Mutating a minibinder against the heme-degrading monooxygenase HmoA

The target is HmoA from Alphaproteobacteria: MTPTNRLRSAIAATALTMASPAAADVTLINVFEVPAGQEQRAIAAWEEARDFLKTQPGYVTTTLHQAVTPDARFALINVATWTSAEAFAEATRRMREAGVFPAIEGLKINPALYRVVRGDESGTPEQD

The starting minibinder is: MVTEEEVEEVLEEFREDIGDKEVLRRIREMLEELLEEAKAGNEEAAELFKMVLIYLSLYDFFGEVRPISEEMEKIFELFDEFVEFYRSR

Modelled complex:
């Protein structure tokens, strides 16, 4: 029975490390107005940017959403997470320097950075 | 010295008419002043410069600021100088 306490202590230490508050992640949300008939080209351009950005320090994840209702003003919405706004800006600078320019004529972007202020209990810290 | 309120005002104008030459010129001039102050050790100026850098990076992501105007090229050069200054410290 005594050896079991060492295993539990190691598990508890791991849980404490995983429970440490994450650095202040930022959420990038970009809603796109996409010219008619350009949705697949916009997705391909997004994939080019994603393939570069996923290799950069501070990248966490991104998901691209396509509207399922036929008259949505914003045909595409990207939701990305970065460890910091600075990491995102540096990655964007490096993408520009690398000559990665995903562009679609007439595409309109509406980007902003957000922080989580409410959520379910999936381990997201709720802070003001 | 450039204030946070002045930065917020010009970024709002940028969002309302992305690529406007006069707005971009004002941003470039503001960044030049902030960079000189940041290099002289003014931490508030460095934070304001970084705010502009981050904000404009949102629009560089999908090329909304393209084609790249002469003013936008100068702005990118100031961003590079800022990053190099802090990386080399």
């Amino acid at each position: 029975m005594t050896p079991t306490n060492r295993l539990r202590s190691a598990i508890a230490a791991t849980a404490l490390t995983m429970a440490s508050p994450a650095a202040a992640d930022v959420t990038l949300i970009n809603v796109f107005e996409v010219p008619a008939g350009q949705e697949q080209r916009a997705i391909a351009a997004w994939e080019e940017a994603r393939d570069f950005l996923k290799t950069q320090p501070g990248y966490v994840t991104t998901t691209l959403h396509q509207a399922v209702t036929p008259d949505a003003r914003f045909a595409l919405i990207n939701v990305a997470t970065w460890t910091s706004a600075e990491a995102f800006a540096e990655a964007t600078r490096r993408m520009r320097e690398a000559g990665v320019f995903p562009a679609i004529e007439g595409l309109k972007i509406n980007p902003a950075l957000y922080r989580v202020v409410r959520g379910d209990e999936s381990g997201t810290p709720e802070q003001d | 010295m450039v204030t946070e309120e002045e930065v917020e005002e010009v970024l709002e104008e940028f969002r309302e008419d992305i690529g406007d030459k006069e707005v971009l010129r004002r941003i470039r001039e503001m960044l030049e002043e902030l960079l000189e102050e940041a290099k002289a050790g003014n931490e508030e100026a460095a934070e304001l410069f970084k705010m502009v850098l981050i904000y404009l990076s949102l629009y560089d992501f999908f090329g909304e600021v393209r084609p790249i105007s002469e003013e936008m090229e100068k702005i990118f050069e100031l961003f590079d100088e800022f990053v190099e200054f802090y990386r080399s410290r």

All structures and binding outcomes here come from prediction, not measurement.

1. The Tyr59Leu + Phe61Val variant is predicted to bind far more weakly than the reference, meaning the best design so far, here the starting binder. Tyr59 originally lies against the target's Ile109 and Pro111, and Phe61 against its Leu53, Phe88 and Met95. With both rings replaced, the binder cannot be placed reliably. Lost hydrophobic contact is a plausible cause, but neither mutation is tested alone.

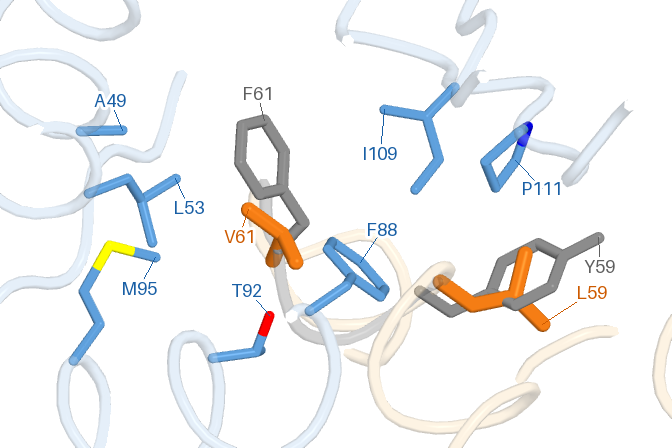
Tyr59Leu + Phe61Val, laid onto the earlier pose near target Phe88, Met95, Ile109 and Pro111, with old side chains gray, new ones orange and target residues blue. Here and below, any dashes link polar atoms that lie close in one sampled model; the description keeps to bonds found in a majority of the models.

2. Phe61Pro + Glu64Asn makes the binder engage the target better in the prediction, and becomes the reference. Phe61 gives up its hydrophobic partners and Glu64 leaves the target's Ile109, with neither replacement finding a lasting contact. The binder's Leu58 gains target Leu28 but loses Ala112, while its Phe62 loses target Leu107. These contacts do not explain the gain.

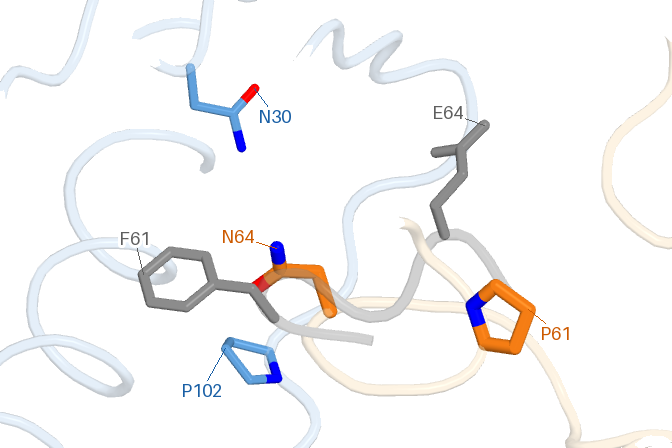
Phe61Pro + Glu64Asn near target Asn30 and Pro102, with the old binder laid onto the new pose.

3. Predicted binding with Leu24His + Leu53Trp + Ser57Ala improves, and this variant becomes the reference. On the binder's third helix, Leu53 only grazes target Ala89, whereas Trp53 rests against Ala89 and Glu90. Ala57 keeps serine's contact with Ala89 and adds the target's Phe88 and Thr92 as the binder reseats. Position 24 stays off the interface. A broad ring and a small nonpolar side chain may fit this target helix more closely, though the mutations share the credit.

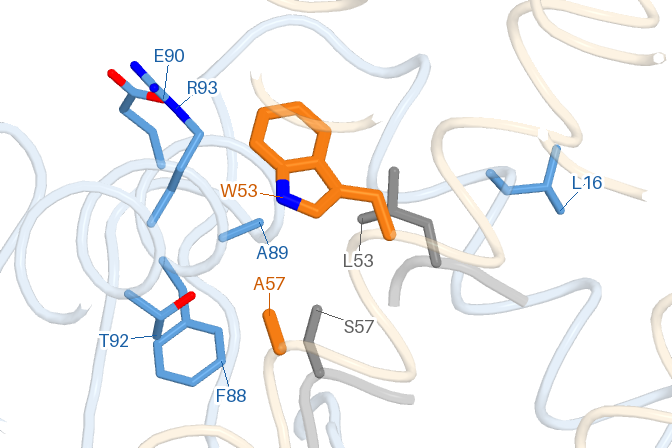
Leu53Trp + Ser57Ala beside target Phe88, Ala89, Glu90 and Thr92.

4. Bearing Leu58Ile + Arg66Asn, the binder is expected to bind less strongly, so the reference stands. Leu58 nestles among the target's Leu28, Phe88, Pro111, Ala112 and Leu113, while isoleucine, which branches nearer the backbone, keeps only Phe88 and Leu113. Asn66 loses the loop arginine's contact with target Phe101, including a hydrogen bond to its backbone. The binder also moves, and its Tyr59 leaves target Ile109. Either mutation could be responsible.

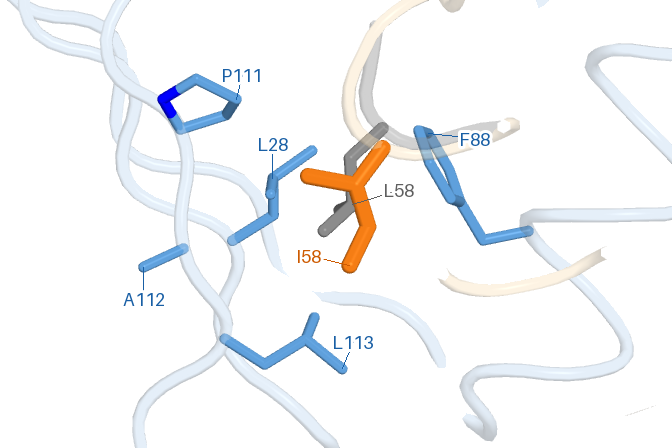
Leu58Ile among target Leu28, Phe88, Pro111, Ala112 and Leu113.

5. If you make Lys50His + Met51Leu, predicted binding goes down, and the pair is dropped. Lys50 and Met51 only skim the target, whereas His50 meets its Ala15, Met18 and Glu86, and Leu51 its Ile11. Meanwhile the binder's Ile54 loses target Glu86 and its Ala57 loses target Phe88. New contacts at the edge may come at the expense of the central fit.

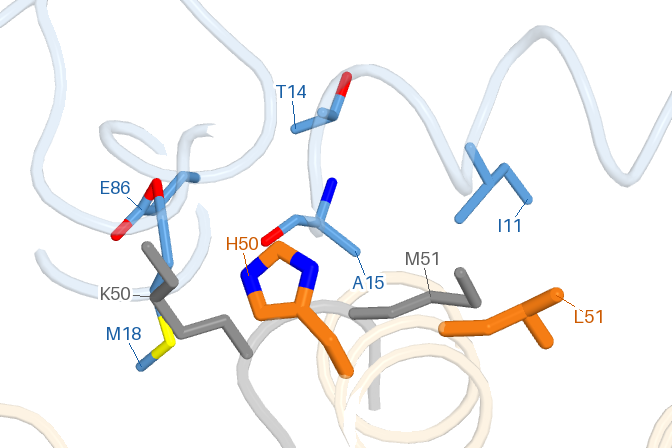
Lys50His + Met51Leu near target Ile11, Ala15, Met18 and Glu86.

6. The Glu8Lys + Met51Val variant is about level with the reference in predicted binding and is not kept. Glu8, on the binder's first helix, loses its contact with target Ile11, and Val51 lacks methionine's faint reach to target Ala15 and Met18. Even with a charge reversal and some repositioning, little changes, suggesting that these contacts contribute little.

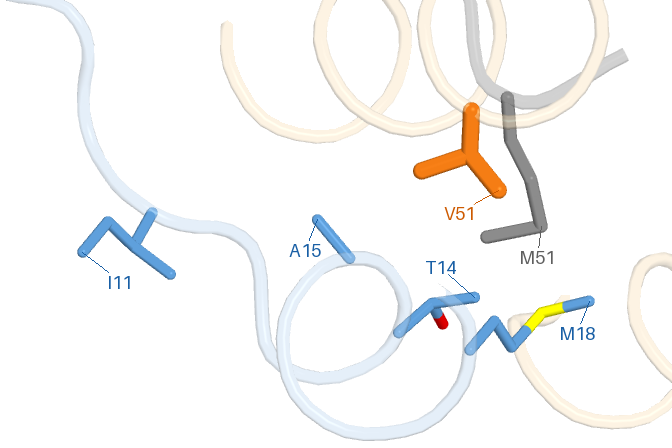
Met51Val near target Ile11, Ala15 and Met18.

7. Glu5Phe + Pro61Ala + Ile68Phe leaves modelled binding essentially unchanged, and the reference stays. Positions 5 and 68 lie away from the target before and after. In the current reference Pro61 touches target Thr92 and Met95, while Ala61 meets Phe88 in a somewhat different pose. Another compact side chain seems acceptable here.

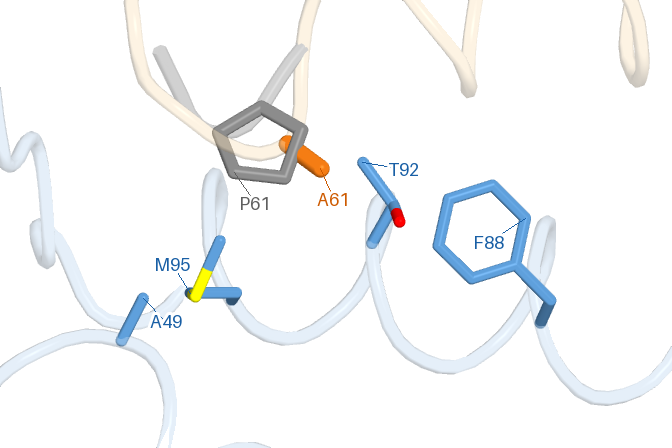
Pro61Ala near target Phe88, Thr92 and Met95.

8. Predicted binding with Glu47Asp holds, and the mutation is not adopted. Glu47 just brushes the target's Met18, and aspartate, with the same charge on a shorter side chain, falls out of contact. This single mutation suggests that the touch is dispensable.

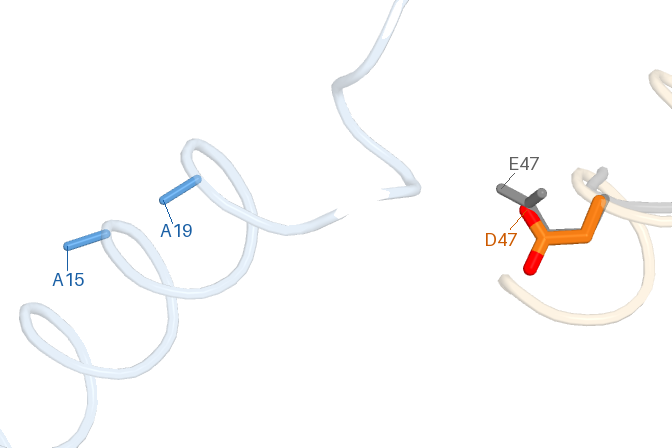
Glu47Asp near target Ala15 and Ala19.

9. Bearing Trp53Val, the binder is predicted to bind far less strongly, so Trp53 stays. The tryptophan covers target Ala89 and Glu90, while valine makes no lasting contact. A salt bridge appearing between binder Glu4 and target Arg8 does not compensate. This isolated mutation shows that Trp53 matters in the model, probably because its large ring spans a gap that smaller side chains, including the original leucine, leave mostly open.

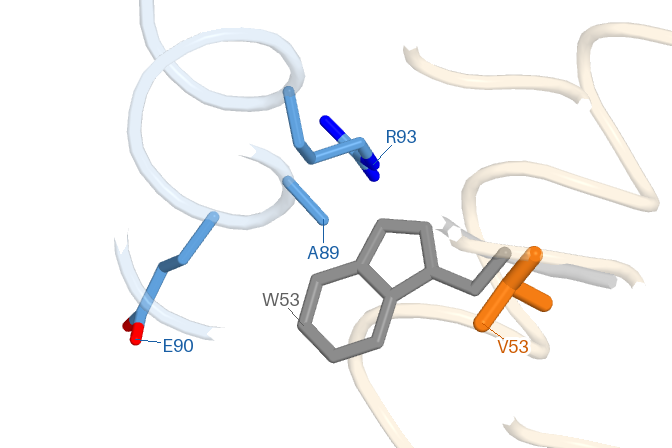
Trp53Val beside target Ala89, Glu90 and Arg93.

10. If you make Pro61Trp + Phe79Trp + Asp80Tyr, computed binding falls sharply, and the set is discarded. Trp61 reaches the target's Ala49, Leu53 and Met95, and Trp79, where phenylalanine made only slight contact, hydrogen-bonds to target Glu90. Tyr80 still touches target Arg93 but cannot make aspartate's salt bridges to Arg93 and Arg96. The binder shifts, pulling its Trp53 off target Ala89. Lost charge pairing, added bulk or both may outweigh the new contacts.

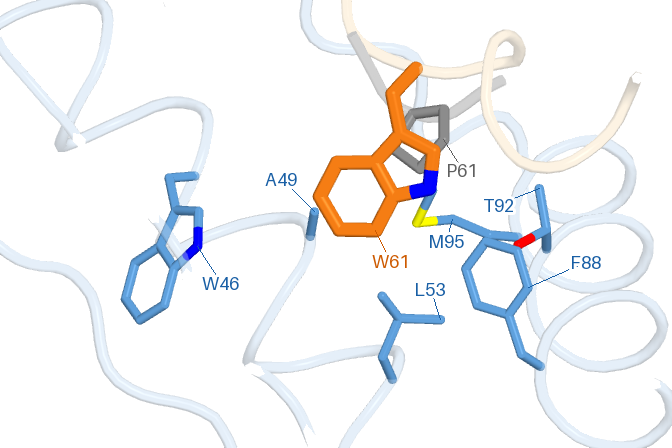
Pro61Trp among target Trp46, Ala49, Leu53 and Met95.

11. The Glu47Lys + Lys50Arg variant is predicted to bind much like the reference, which is retained. Lys47 stays clear of the target, while Arg50 forms a salt bridge with target Glu86, which Lys50 only grazes in the reference. The pairing brings no evident benefit, perhaps because an exposed salt bridge competes with water.

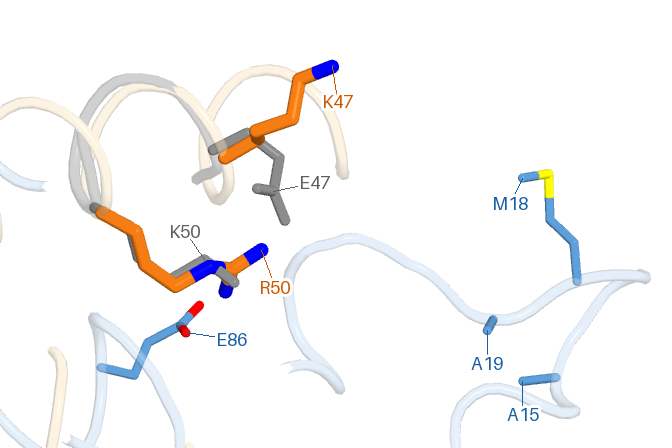
Glu47Lys + Lys50Arg near target Met18 and Glu86.

12. Phe62Met makes no clear difference to predicted binding, and phenylalanine is kept. Phe62 occupies a hydrophobic pocket lined by the target's Phe32, Trp46, Ala49, Pro102 and Ile109. As the binder adjusts, methionine keeps Phe32 and Trp46 and exchanges the others for Ala45 and Leu107. The pocket appears to accept a flexible nonpolar side chain as readily as a ring.

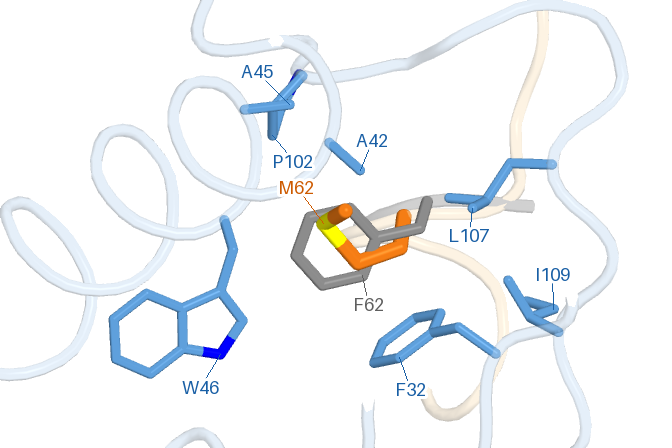
Phe62Met among target Phe32, Ala45, Trp46, Leu107 and Ile109.

13. Predicted binding with Pro61Asp + Arg66Trp + Val83Asp worsens greatly, and none is carried forward. Asp61 trades proline's contacts for glancing ones in a largely nonpolar part of the target, around Leu28, Phe88 and Met95. Trp66 loses arginine's hold on target Phe101. On the fourth helix, Asp83 gives up valine's contact with target Arg93 and sits near the like-charged Glu90. Each change is chemically unfavorable on its face, but their effects cannot be separated.

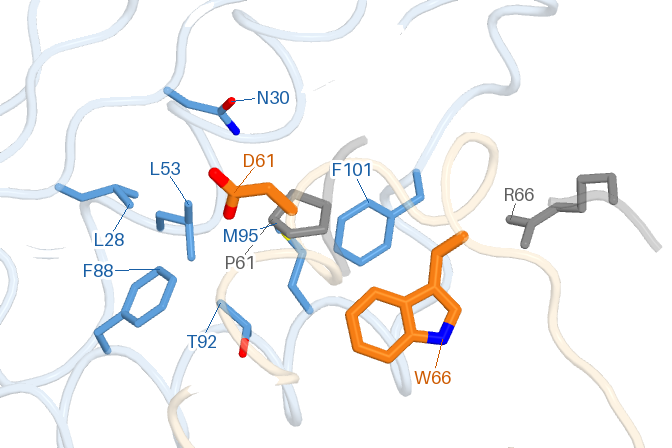
Pro61Asp + Arg66Trp near target Leu28, Phe88, Met95 and Phe101.

14. Bearing Leu58Phe, the binder is expected to bind far less strongly, so leucine remains. The ring still meets target Leu28, Phe88, Pro111 and Leu113, losing only Ala112, which hardly explains so large a drop. Together with the isoleucine variant, this suggests that the site selects for leucine's shape as well as its hydrophobicity.

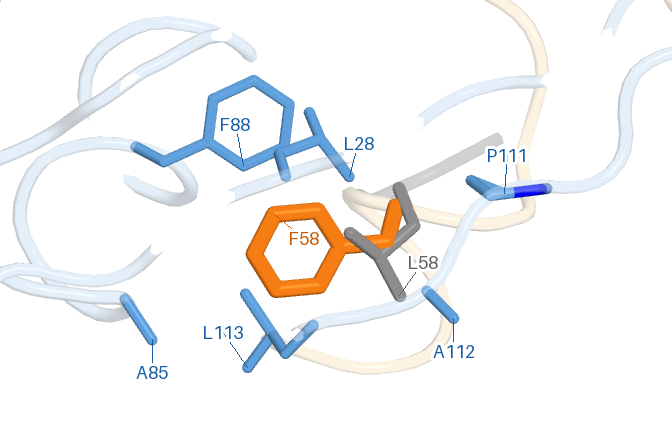
Leu58Phe among target Leu28, Phe88, Pro111, Ala112 and Leu113.

15. If you make Glu8Met + Leu11Phe + Leu58Phe, predicted binding drops steeply, and the reference is unchanged. Binder positions 8 and 11 both lose touch with the target's Ile11, and Phe58 again misses target Ala112. Since Leu58Phe alone causes a large loss, it is the likely cause, and the first-helix mutations do not rescue it.

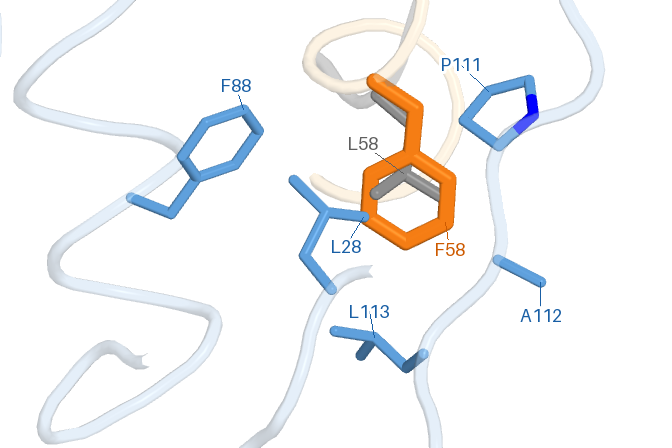
Leu58Phe in the triple mutant, beside target Leu28, Phe88, Ala112 and Leu113.

16. The Asn64Leu variant is a stronger predicted binder and becomes the reference. Asn64 lightly touches Pro102 in a target loop, and Leu64 touches the neighboring Ala103 just as lightly. Nearby, the binder's Phe62 regains target Leu107. The benefit may therefore be indirect: leucine favors a helix more than asparagine does and could help seat Phe62.

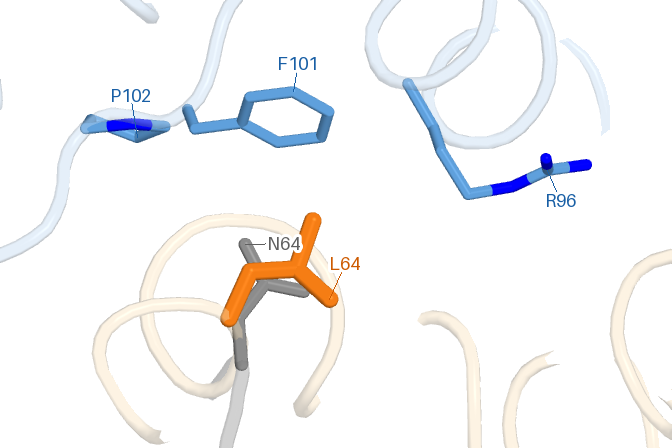
Asn64Leu near target Arg96, Phe101 and Pro102.

17. Glu37Asp + Val65Leu + Phe76Tyr makes the binder engage the target less well in the prediction, and is set aside. Position 37 remains off the interface, and Tyr76 keeps phenylalanine's contact with target Arg96. Leu65 loses valine's contact with target Ala103, and as the binder moves, its Phe62 leaves target Pro102 and Ile109. A disturbed fit at that pocket may explain the loss, though no mutation is isolated.

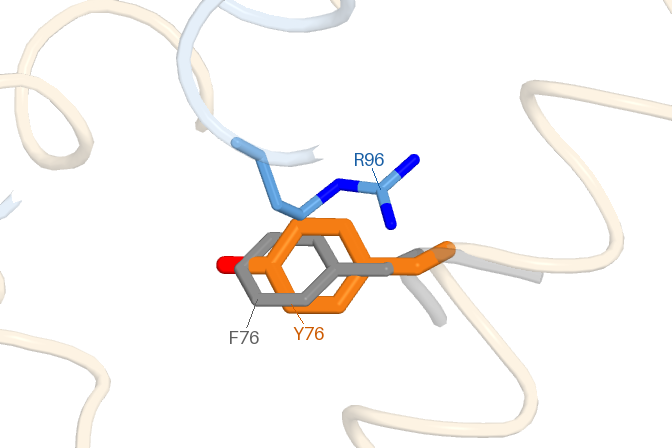
Phe76Tyr beside target Arg96.

The best design is the round 16 variant, carrying Leu24His + Leu53Trp + Ser57Ala + Phe61Pro + Glu64Leu relative to the start. It is predicted to bind far better than the starting binder, with a confidently modelled interface.

Its sequence is: MVTEEEVEEVLEEFREDIGDKEVHRRIREMLEELLEEAKAGNEEAAELFKMVWIYLALYDPFGLVRPISEEMEKIFELFDEFVEFYRSR

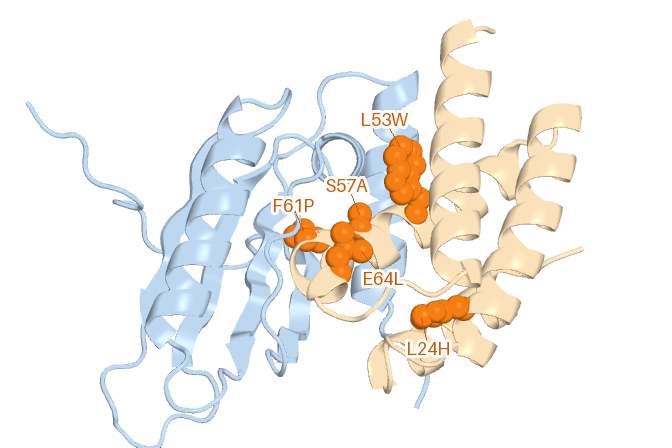
The final complex, with the target pale blue, the binder pale orange and side chains that differ from the start shown as orange spheres.

For this target, the predictions favor a largely nonpolar face on the binder's third helix. The clearest preferences are tryptophan at 53, over target Ala89, and leucine at 58, among target Leu28, Phe88 and Pro111 to Leu113. Position 62 takes phenylalanine or methionine against target Phe32 and Trp46, and leucine beats asparagine at 64. With less direct evidence, the predictions favor small Ala57, proline or alanine at 61, Tyr59 against target Ile109 and Pro111, and Val65 beside target Ala103.

Around that core, the best design keeps Arg66 in the loop and sets Phe76, Asp80 and Val83 against target Arg93 and Arg96, with Asp80 supplying the complementary charge. Binder positions 8 and 47 appear tolerant. The predictions argue most firmly against valine at 53 and phenylalanine at 58. From combined mutations only, they also caution against tryptophan or aspartate at 61, losing the charge at 80, and placing an acid at 83 near target Glu90.